A phenylalanine on one strand of BQ2448_7271, a protein from Microbotryum, meets every CDR loop of the starting nanobody. Further aromatic and aliphatic side chains surround it, with lysines at the margins. Structures and outcomes throughout come from computation, and none has been measured in an experiment.

Target sequence: MPVQSIKSEAQYKEIVGASGLTAIQFIAPWDEASKSLAPKFEGYSLSKNFSNVKFYKADINEHEDIGMASGVKNHTFRFLKDGQVKAEFKGDNYAALEASRNCPTGINPLY

Starting nanobody: EVQLVESGGGLVQAGGSLRLSCVASGIAFGRLLLAWYRQPPGNERDWVATIFLFLQEYADSVKGRFTVSRDNAKNTLYLQMNSLEPEDTATYYCWDTLDKIWGQGTLVTVSS

Co-folded model of the target and the binder:
């Protein structure tokens, strides 16, 4: 299923409150990784292995209300299950190594 | 029911390589966020690597030597382990973070 654009705060709130698995790319046009990683995110959205996941994108520059509602200020991938944020990867090529620090539930237990 | 099955462990000489596999059975919710852990003999389970879609993170002790990857068509997570050291001896587990499921483990023994 192709990546669907989130175009309003109301739509964003509906999507993040939904049951099931949701993946969102928050696009920051000043961040080069937003452009370079978007085709890869699209590739996952079209894979049958992820047919149970709903894939979205939101441009936080075009839709400042979504940026404010989500608390996202820069390029971010966010994954939700049943309305709960389960994982988040922030940054661009310069901050790709940051991804592990920001998973409160799965990536960085005291593991 | 979702299950994870690791394979590919064995005895290898120091400096050698192994490829571990973790096959997920069923149509799992959690194939988006998969990880490798290892438990050295007599020790706690330590994080090794995580893959989130196409993003990868590694423990400092394995950076540059280990590579995590996935084959979506085969529902398989891989761990390529190069330049193995005796300290890498452990039972290796795959972990499905969203479904909270461990695999059974596969033993890797690195001899000097």
């Amino acid at each position: 299923m192709p990546v669907q654009s989130i175009k309003s705060e109301a739509q964003y709130k509906e999507i993040v409150g939904a049951s099931g698995l949701t993946a969102i790319q928050f696009i920051a046009p000043w961040d080069e990784a937003s452009k370079s990683l978007a085709p890869k995110f699209e590739g996952y959205s079209l894979s049958k292995n992820f047919s149970n996941v709903k894939f979205y994108k939101a441009d936080i520059n075009e839709h400042e209300d979504i940026g404010m509602a989500s608390g996202v200020k820069n390029h971010t991938f966010r994954f939700l299950k049943d309305g709960q944020v389960k994982a988040e990867f922030k940054g661009d090529n310069y901050a790709a190594l940051e991804a592990s620090r920001n998973c409160p539930t799965g990536i960085n237990p005291l593991y | 029911e979702v299950q994870l099955v690791e394979s590919g462990g064995g005895l290898v000489q120091a400096g050698g390589s192994l490829r571990l596999s973790c096959v997920a059975s069923g149509i799992a919710f959690g194939r988006l966020l998969l990880a490798w852990y290892r438990q050295p003999p007599g020790n706690e389970r330590d994080w090794v690597a995580t893959i989130f879609l196409f993003l990868q993170e590694y423990a400092d002790s394995v950076k540059g030597r280990f590579t995590v990857s996935r084959d979506n068509a085969k529902n398989t997570l891989y761990l390529q382990m190069n330049s193995l050291e005796p300290e890498d001896t452990a039972t290796y587990y795959c972990w499905d973070t969203l479904d909270k499921i461990w695999g059974q483990g596969t033993l890797v023994t690195v001899s000097s």

Residues are numbered sequentially along each chain, rather than by an antibody scheme. The ring in question is the target's Phe79, and the starting binder reaches it with Leu32 in CDR1, Phe52 in CDR2 and Leu98 in CDR3. All mutations are in the binder, and each round is compared with the current lead, initially the starting design.

Round 1 combines F54P and L55H in CDR2. Phe54 lies against the target's Leu37, Lys40, Phe41, Tyr44 and Phe77, and Leu55 against Phe77 and Phe89. The variant ranks lower and has no reliable binding pose. Trading greasy side chains for a rigid proline and a polar histidine probably weakens this patch, though their effects cannot be separated.

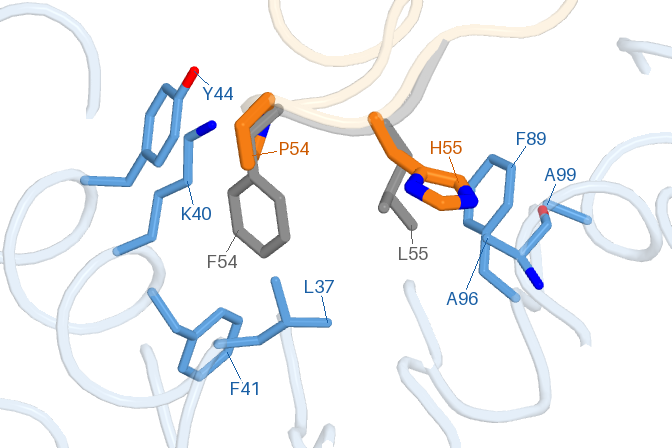
F54P and L55H near the target's Leu37, Phe41, Tyr44 and Phe89, with old side chains gray, new ones orange and target residues blue. Only one of the repeated predictions is pictured each time, with dashes for its possible hydrogen bonds; a bond that most other predictions lack is treated as absent in the text.

Round 2 brings G30T and L32P to CDR1. Gly30 has no consistent partner, while Leu32 touches the target's Phe50, Val53 and Phe79. Predicted affinity increases, and the pair becomes the current lead. In a shifted pose, Thr30 rests on Asn49 and Phe50 and forms a backbone hydrogen bond with Asn49, while Pro32 keeps Phe50 and Phe79. The new contacts and a stiffer loop may outweigh the backbone hydrogen bonds lost by the binder's Leu53 and Asn72.

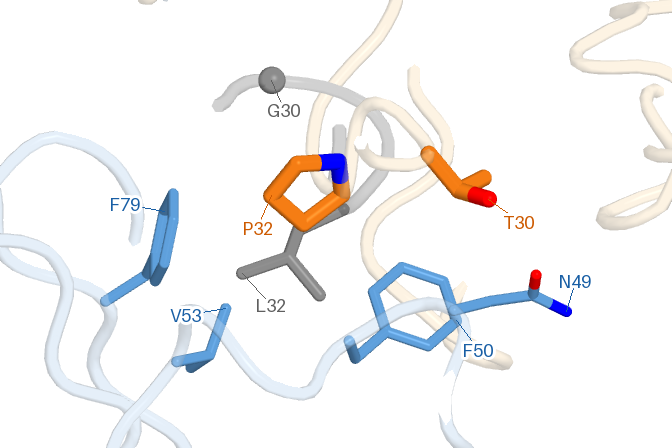
G30T and L32P beside the target's Asn49, Phe50, Val53 and Phe79.

Round 3 pairs P32G with F54I. Pro32 sits on the target's Phe50 and Phe79, and Phe54 still covers the patch around Phe41 and Tyr44. This design is expected to be a much weaker binder. No dependable pose emerges, and either a looser CDR1 or the missing aromatic ring could be responsible.

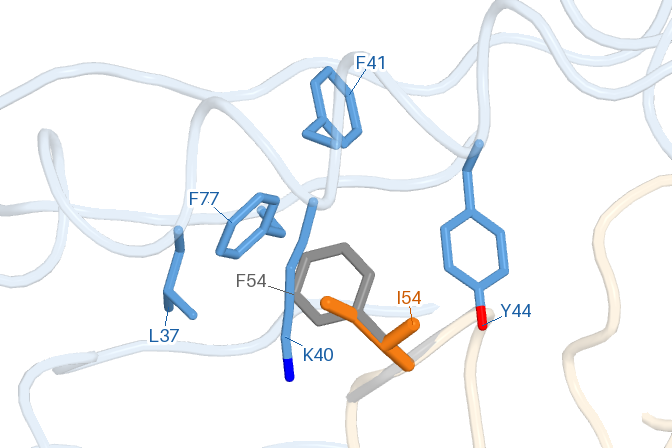
F54I among the target's Leu37, Lys40, Phe41, Tyr44 and Phe77.

Round 4 tests L98R in CDR3, where Leu98 touches the target's Leu21, Phe79, Lys81 and Lys86 and hydrogen-bonds to Lys81 through its backbone. The mutation is predicted to be severely damaging, leaving the binder's placement uncertain. Arginine would bring positive charge to a nonpolar spot flanked by lysines, so repulsion and the cost of shedding water are likely causes.

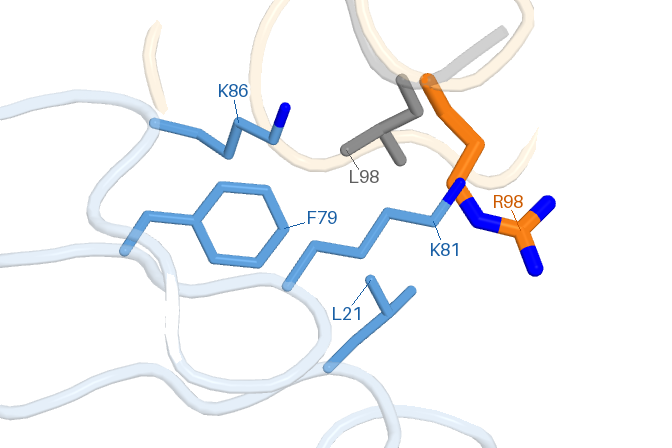
L98R near the target's Leu21, Phe79, Lys81 and Lys86.

Round 5 introduces L33V and L98M. Leu33 in CDR1 contacts the target's Phe79, Lys86 and Ala87, and Leu98 lies between Leu21, Phe79 and the lysines. The variant ranks far higher and takes over as the current lead. Val33 keeps Phe79 and Ala87, while Met98 gains Leu80 and lets go of Lys81. As the pose shifts, the binder's Phe52 reaches Ala87 and Glu88. A compact valine and a flexible methionine may together seat the binder better on these strands.

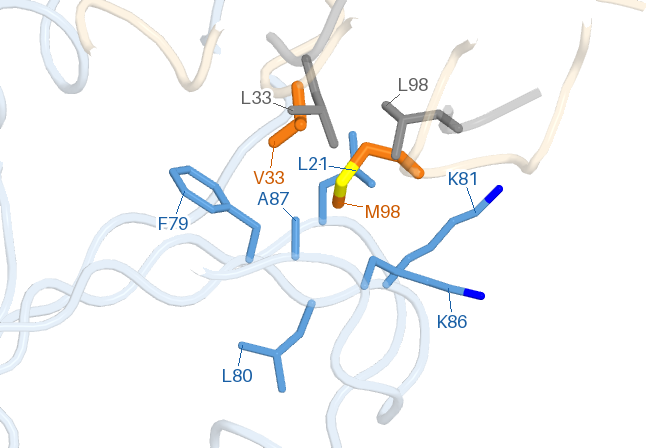
L33V and L98M with the target's Leu21, Phe79, Leu80, Lys86 and Ala87.

Round 6 makes L53F and L55Y in CDR2. Leu53 nestles among the target's Phe41, Tyr44, Phe50 and Phe79, and Leu55 meets Leu37, Phe77 and Phe89. Predicted affinity decreases sharply, and no convincing complex forms. Added rings may crowd a surface already full of aromatic side chains.

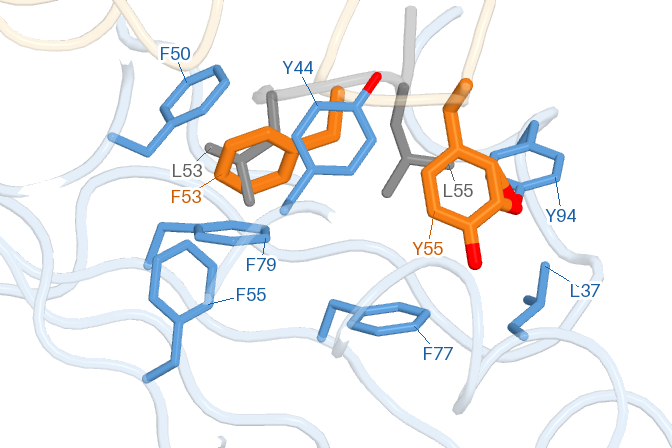
L53F and L55Y near the target's Tyr44, Phe50, Phe77 and Phe79.

In round 7, V33G removes the side chain that touches the target's Phe79 and Ala87. The design is predicted to bind far worse. Gly33 makes no lasting contact, the pose moves, and the binder's Met98 loses Phe79 and Leu80. Valine therefore seems both to fill space and to support the packing around it.

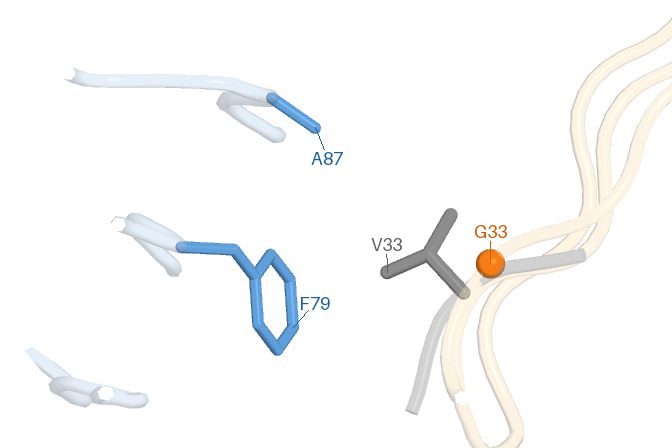
V33G beside the target's Phe79 and Ala87.

Round 8 joins F52H to F54I. Phe52 spans the target's Phe79, Ala87, Glu88 and Phe89, while Phe54 occupies the patch from Leu37 to Tyr44 and Phe77. The pair ranks much lower. In the altered pose, His52 touches Phe77, Phe79 and Phe89 but misses Ala87 and Glu88, and Ile54 loses Lys40. Both replacements offer less nonpolar surface, which may explain the decline.

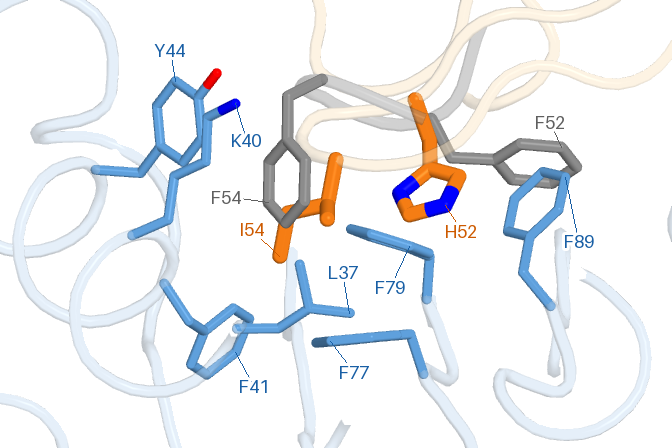
F52H and F54I among the target's Lys40, Phe41, Tyr44, Phe79 and Phe89.

Round 9 tries L55F alone, replacing the leucine against the target's Leu37, Phe77 and Phe89. A much weaker binder is expected. Phe55 has the same partners, so the contacts alone do not explain the loss. The pose does shift, suggesting that a flat ring fits less comfortably than a branched chain.

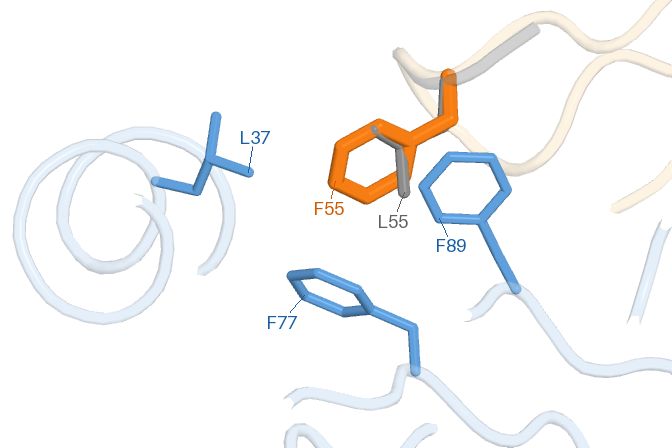
L55F with the target's Leu37, Phe77 and Phe89.

Round 10 returns to CDR1 with F29N and P32Y. Phe29 only grazes the target's Asn49, and Pro32 now lightly brushes Leu21, Phe50, Val53 and Phe79. Together the mutations are predicted to be strongly damaging. Asn29 finds no regular partner, whereas Tyr32 presses on proline's former neighbors and hydrogen-bonds to Asn52. The pose moves, however, and the binder's Thr30 loses Phe50, so the extra contact may come at the expense of the overall fit.

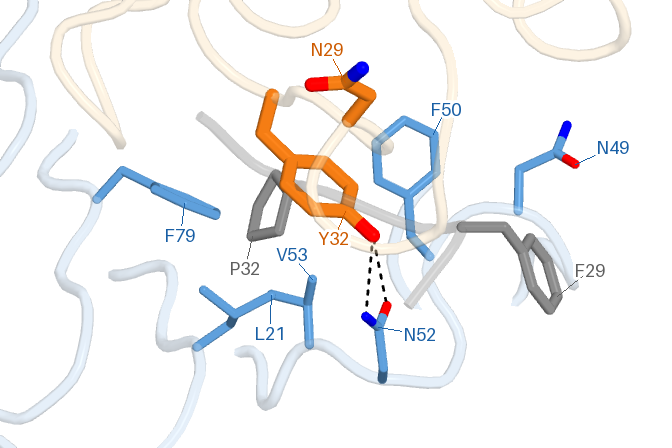
F29N and P32Y near the target's Leu21, Asn49, Phe50, Asn52 and Phe79.

Round 11 combines L53A and D99S. Leu53 sits in the target's aromatic cluster of Phe41, Tyr44, Phe50 and Phe79, and Asp99 in CDR3 forms a salt bridge with Lys81. The variant ranks far lower, with no trustworthy pose. Alanine would leave a gap and serine cannot supply the charge, so either loss could matter.

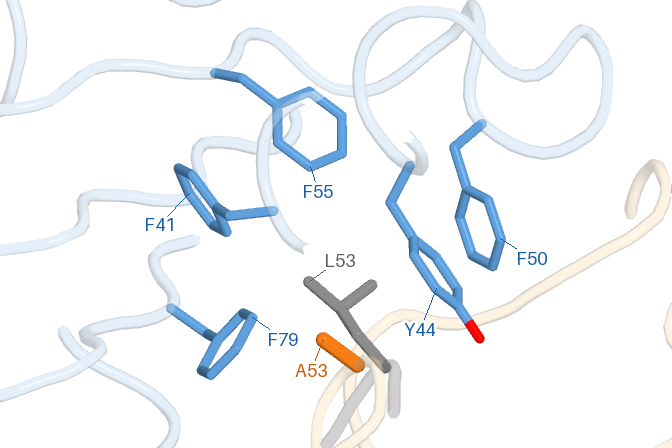
L53A amid the target's Phe41, Tyr44, Phe50 and Phe79.

In round 12, F52Y adds a hydroxyl to the ring lying on the target's Phe79, Ala87, Glu88 and Phe89. The mutation is predicted to be advantageous and is carried into the current lead. Tyr52 keeps the same partners and shows no new hydrogen bond to the target. It preserves the large aromatic face, but the contacts do not reveal why it does better.

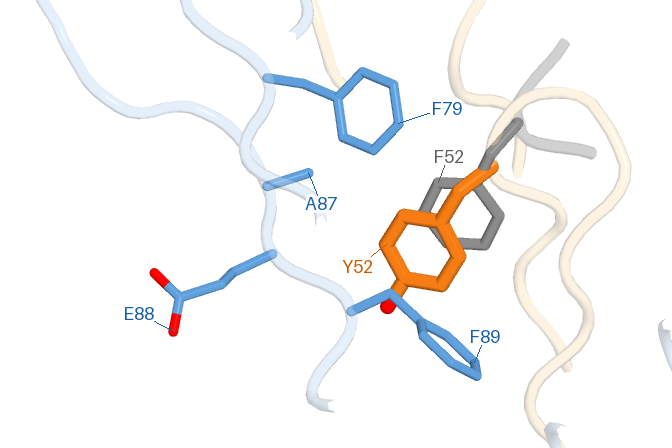
F52Y against the target's Phe79, Ala87, Glu88 and Phe89.

Round 13 pairs L55Y with D99E. Leu55 touches the target's Phe77 and Phe89, and Asp99 pairs with Lys81. The result is predicted to bind much worse. Glu99 retains the salt bridge, while Tyr55 leaves Phe77 and lies against Phe89, Tyr94 and Leu97 in a shifted pose. Given round 9, the ring at 55 is the likelier cause, although the longer acid is not tested alone.

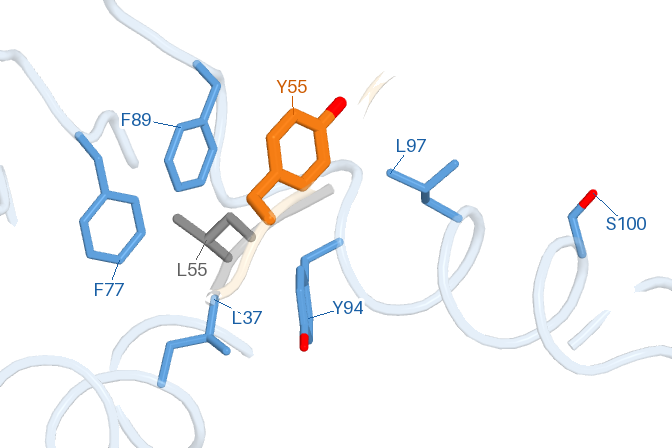
L55Y near the target's Phe77, Phe89, Tyr94 and Leu97.

Round 14 makes F54D, replacing the ring that contacts the target's Leu37, Lys40, Phe41, Tyr44 and Phe77. Predicted affinity decreases steeply. The binder repositions, and Asp54 touches only Tyr44, forming no salt bridge with Lys40. A small, charged side chain is apparently a poor substitute on this broad, mostly nonpolar patch.

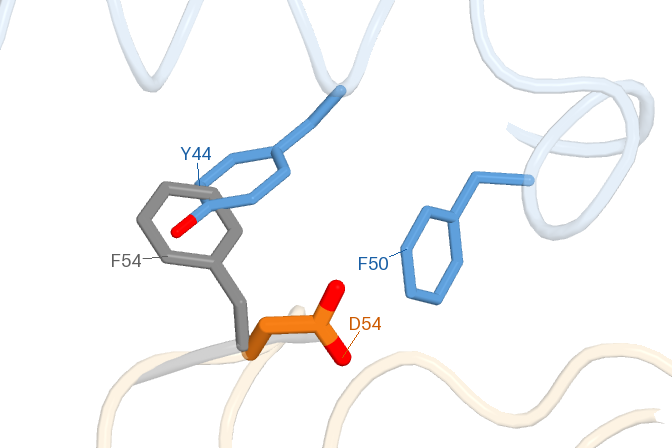
F54D with the target's Tyr44 and Phe50.

Round 15 brings P32L and M98F. Pro32 rests on the target's Leu21, and Met98 on Leu21, Phe79, Leu80 and Lys86. This variant ranks lower. Leu32 adds Phe50 and Val53, and Phe98 adds Lys81, but the binder's Thr30 loses its packing and backbone hydrogen bond with Asn49. One possibility is that proline holds CDR1 in the shape this bond requires.

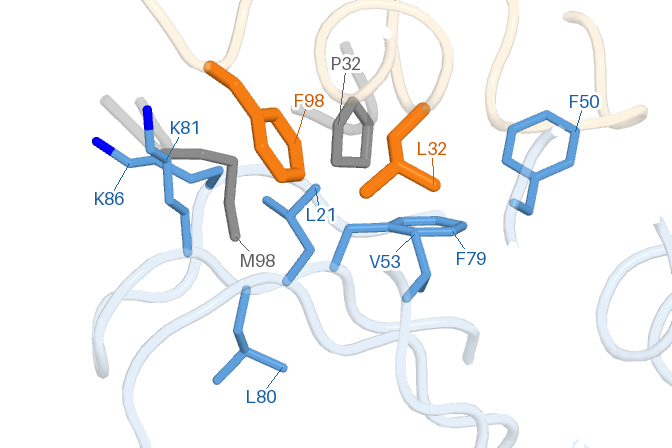
P32L and M98F near the target's Leu21, Phe50, Val53, Phe79 and Lys81.

Round 16 combines E57S and D99A. Glu57 in CDR2 hydrogen-bonds to the target's Asn93, and Asp99 forms its salt bridge with Lys81. The design is expected to be a far weaker binder. Ser57 merely skims Phe89, Ala99 hardly reaches Lys81, and the pose shift separates the binder's Met98 from Lys86. These polar links may help position the hydrophobic core, though their individual worth is unresolved.

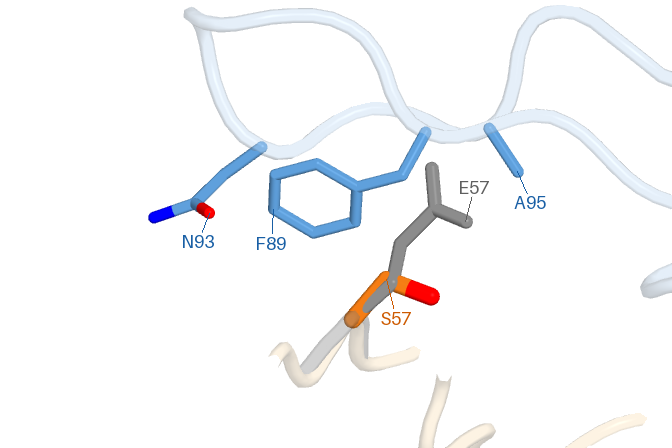
E57S near the target's Phe89, Asn93 and Ala95.

The best design overall is that of round 12, carrying G30T, L32P, L33V, F52Y and L98M. It ranks far higher than the start, and its interface is modelled with confidence.

Final nanobody: EVQLVESGGGLVQAGGSLRLSCVASGIAFTRPVLAWYRQPPGNERDWVATIYLFLQEYADSVKGRFTVSRDNAKNTLYLQMNSLEPEDTATYYCWDTMDKIWGQGTLVTVSS

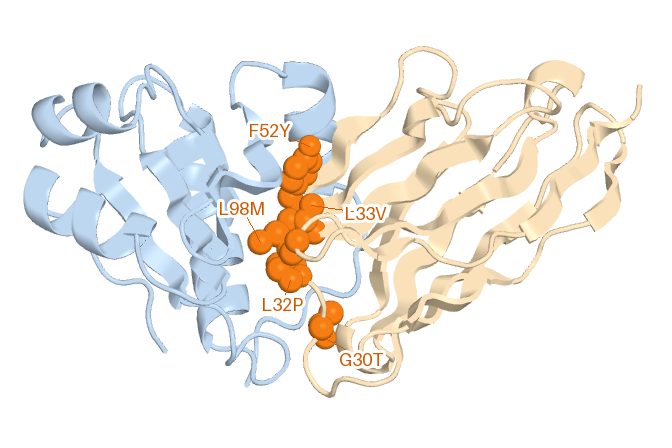
The final complex, with the target pale blue, the binder pale orange and side chains that differ from the start as orange spheres.

Against this target, the predictions favor a closely fitted hydrophobic core. The binder's CDR2 supplies much of it: tyrosine at 52 over the target's Phe79 and Phe89, leucine at 53 in the aromatic cluster, phenylalanine at 54 on the patch around Phe41 and Tyr44, and leucine at 55 against Phe77 and Phe89. Valine at 33 and methionine at 98, introduced together, complete the packing on Phe79.

At the rim, the favored design has threonine at 30 beside the target's Asn49, proline at 32, glutamate at 57 for Asn93 and aspartate at 99 for Lys81, although these preferences rest on paired mutations. The clearest things predicted to weaken binding are glycine at 33, aspartate at 54, phenylalanine at 55 and arginine at 98. Extra bulk also calls for caution, since larger side chains can touch more of the target while the design as a whole ranks lower.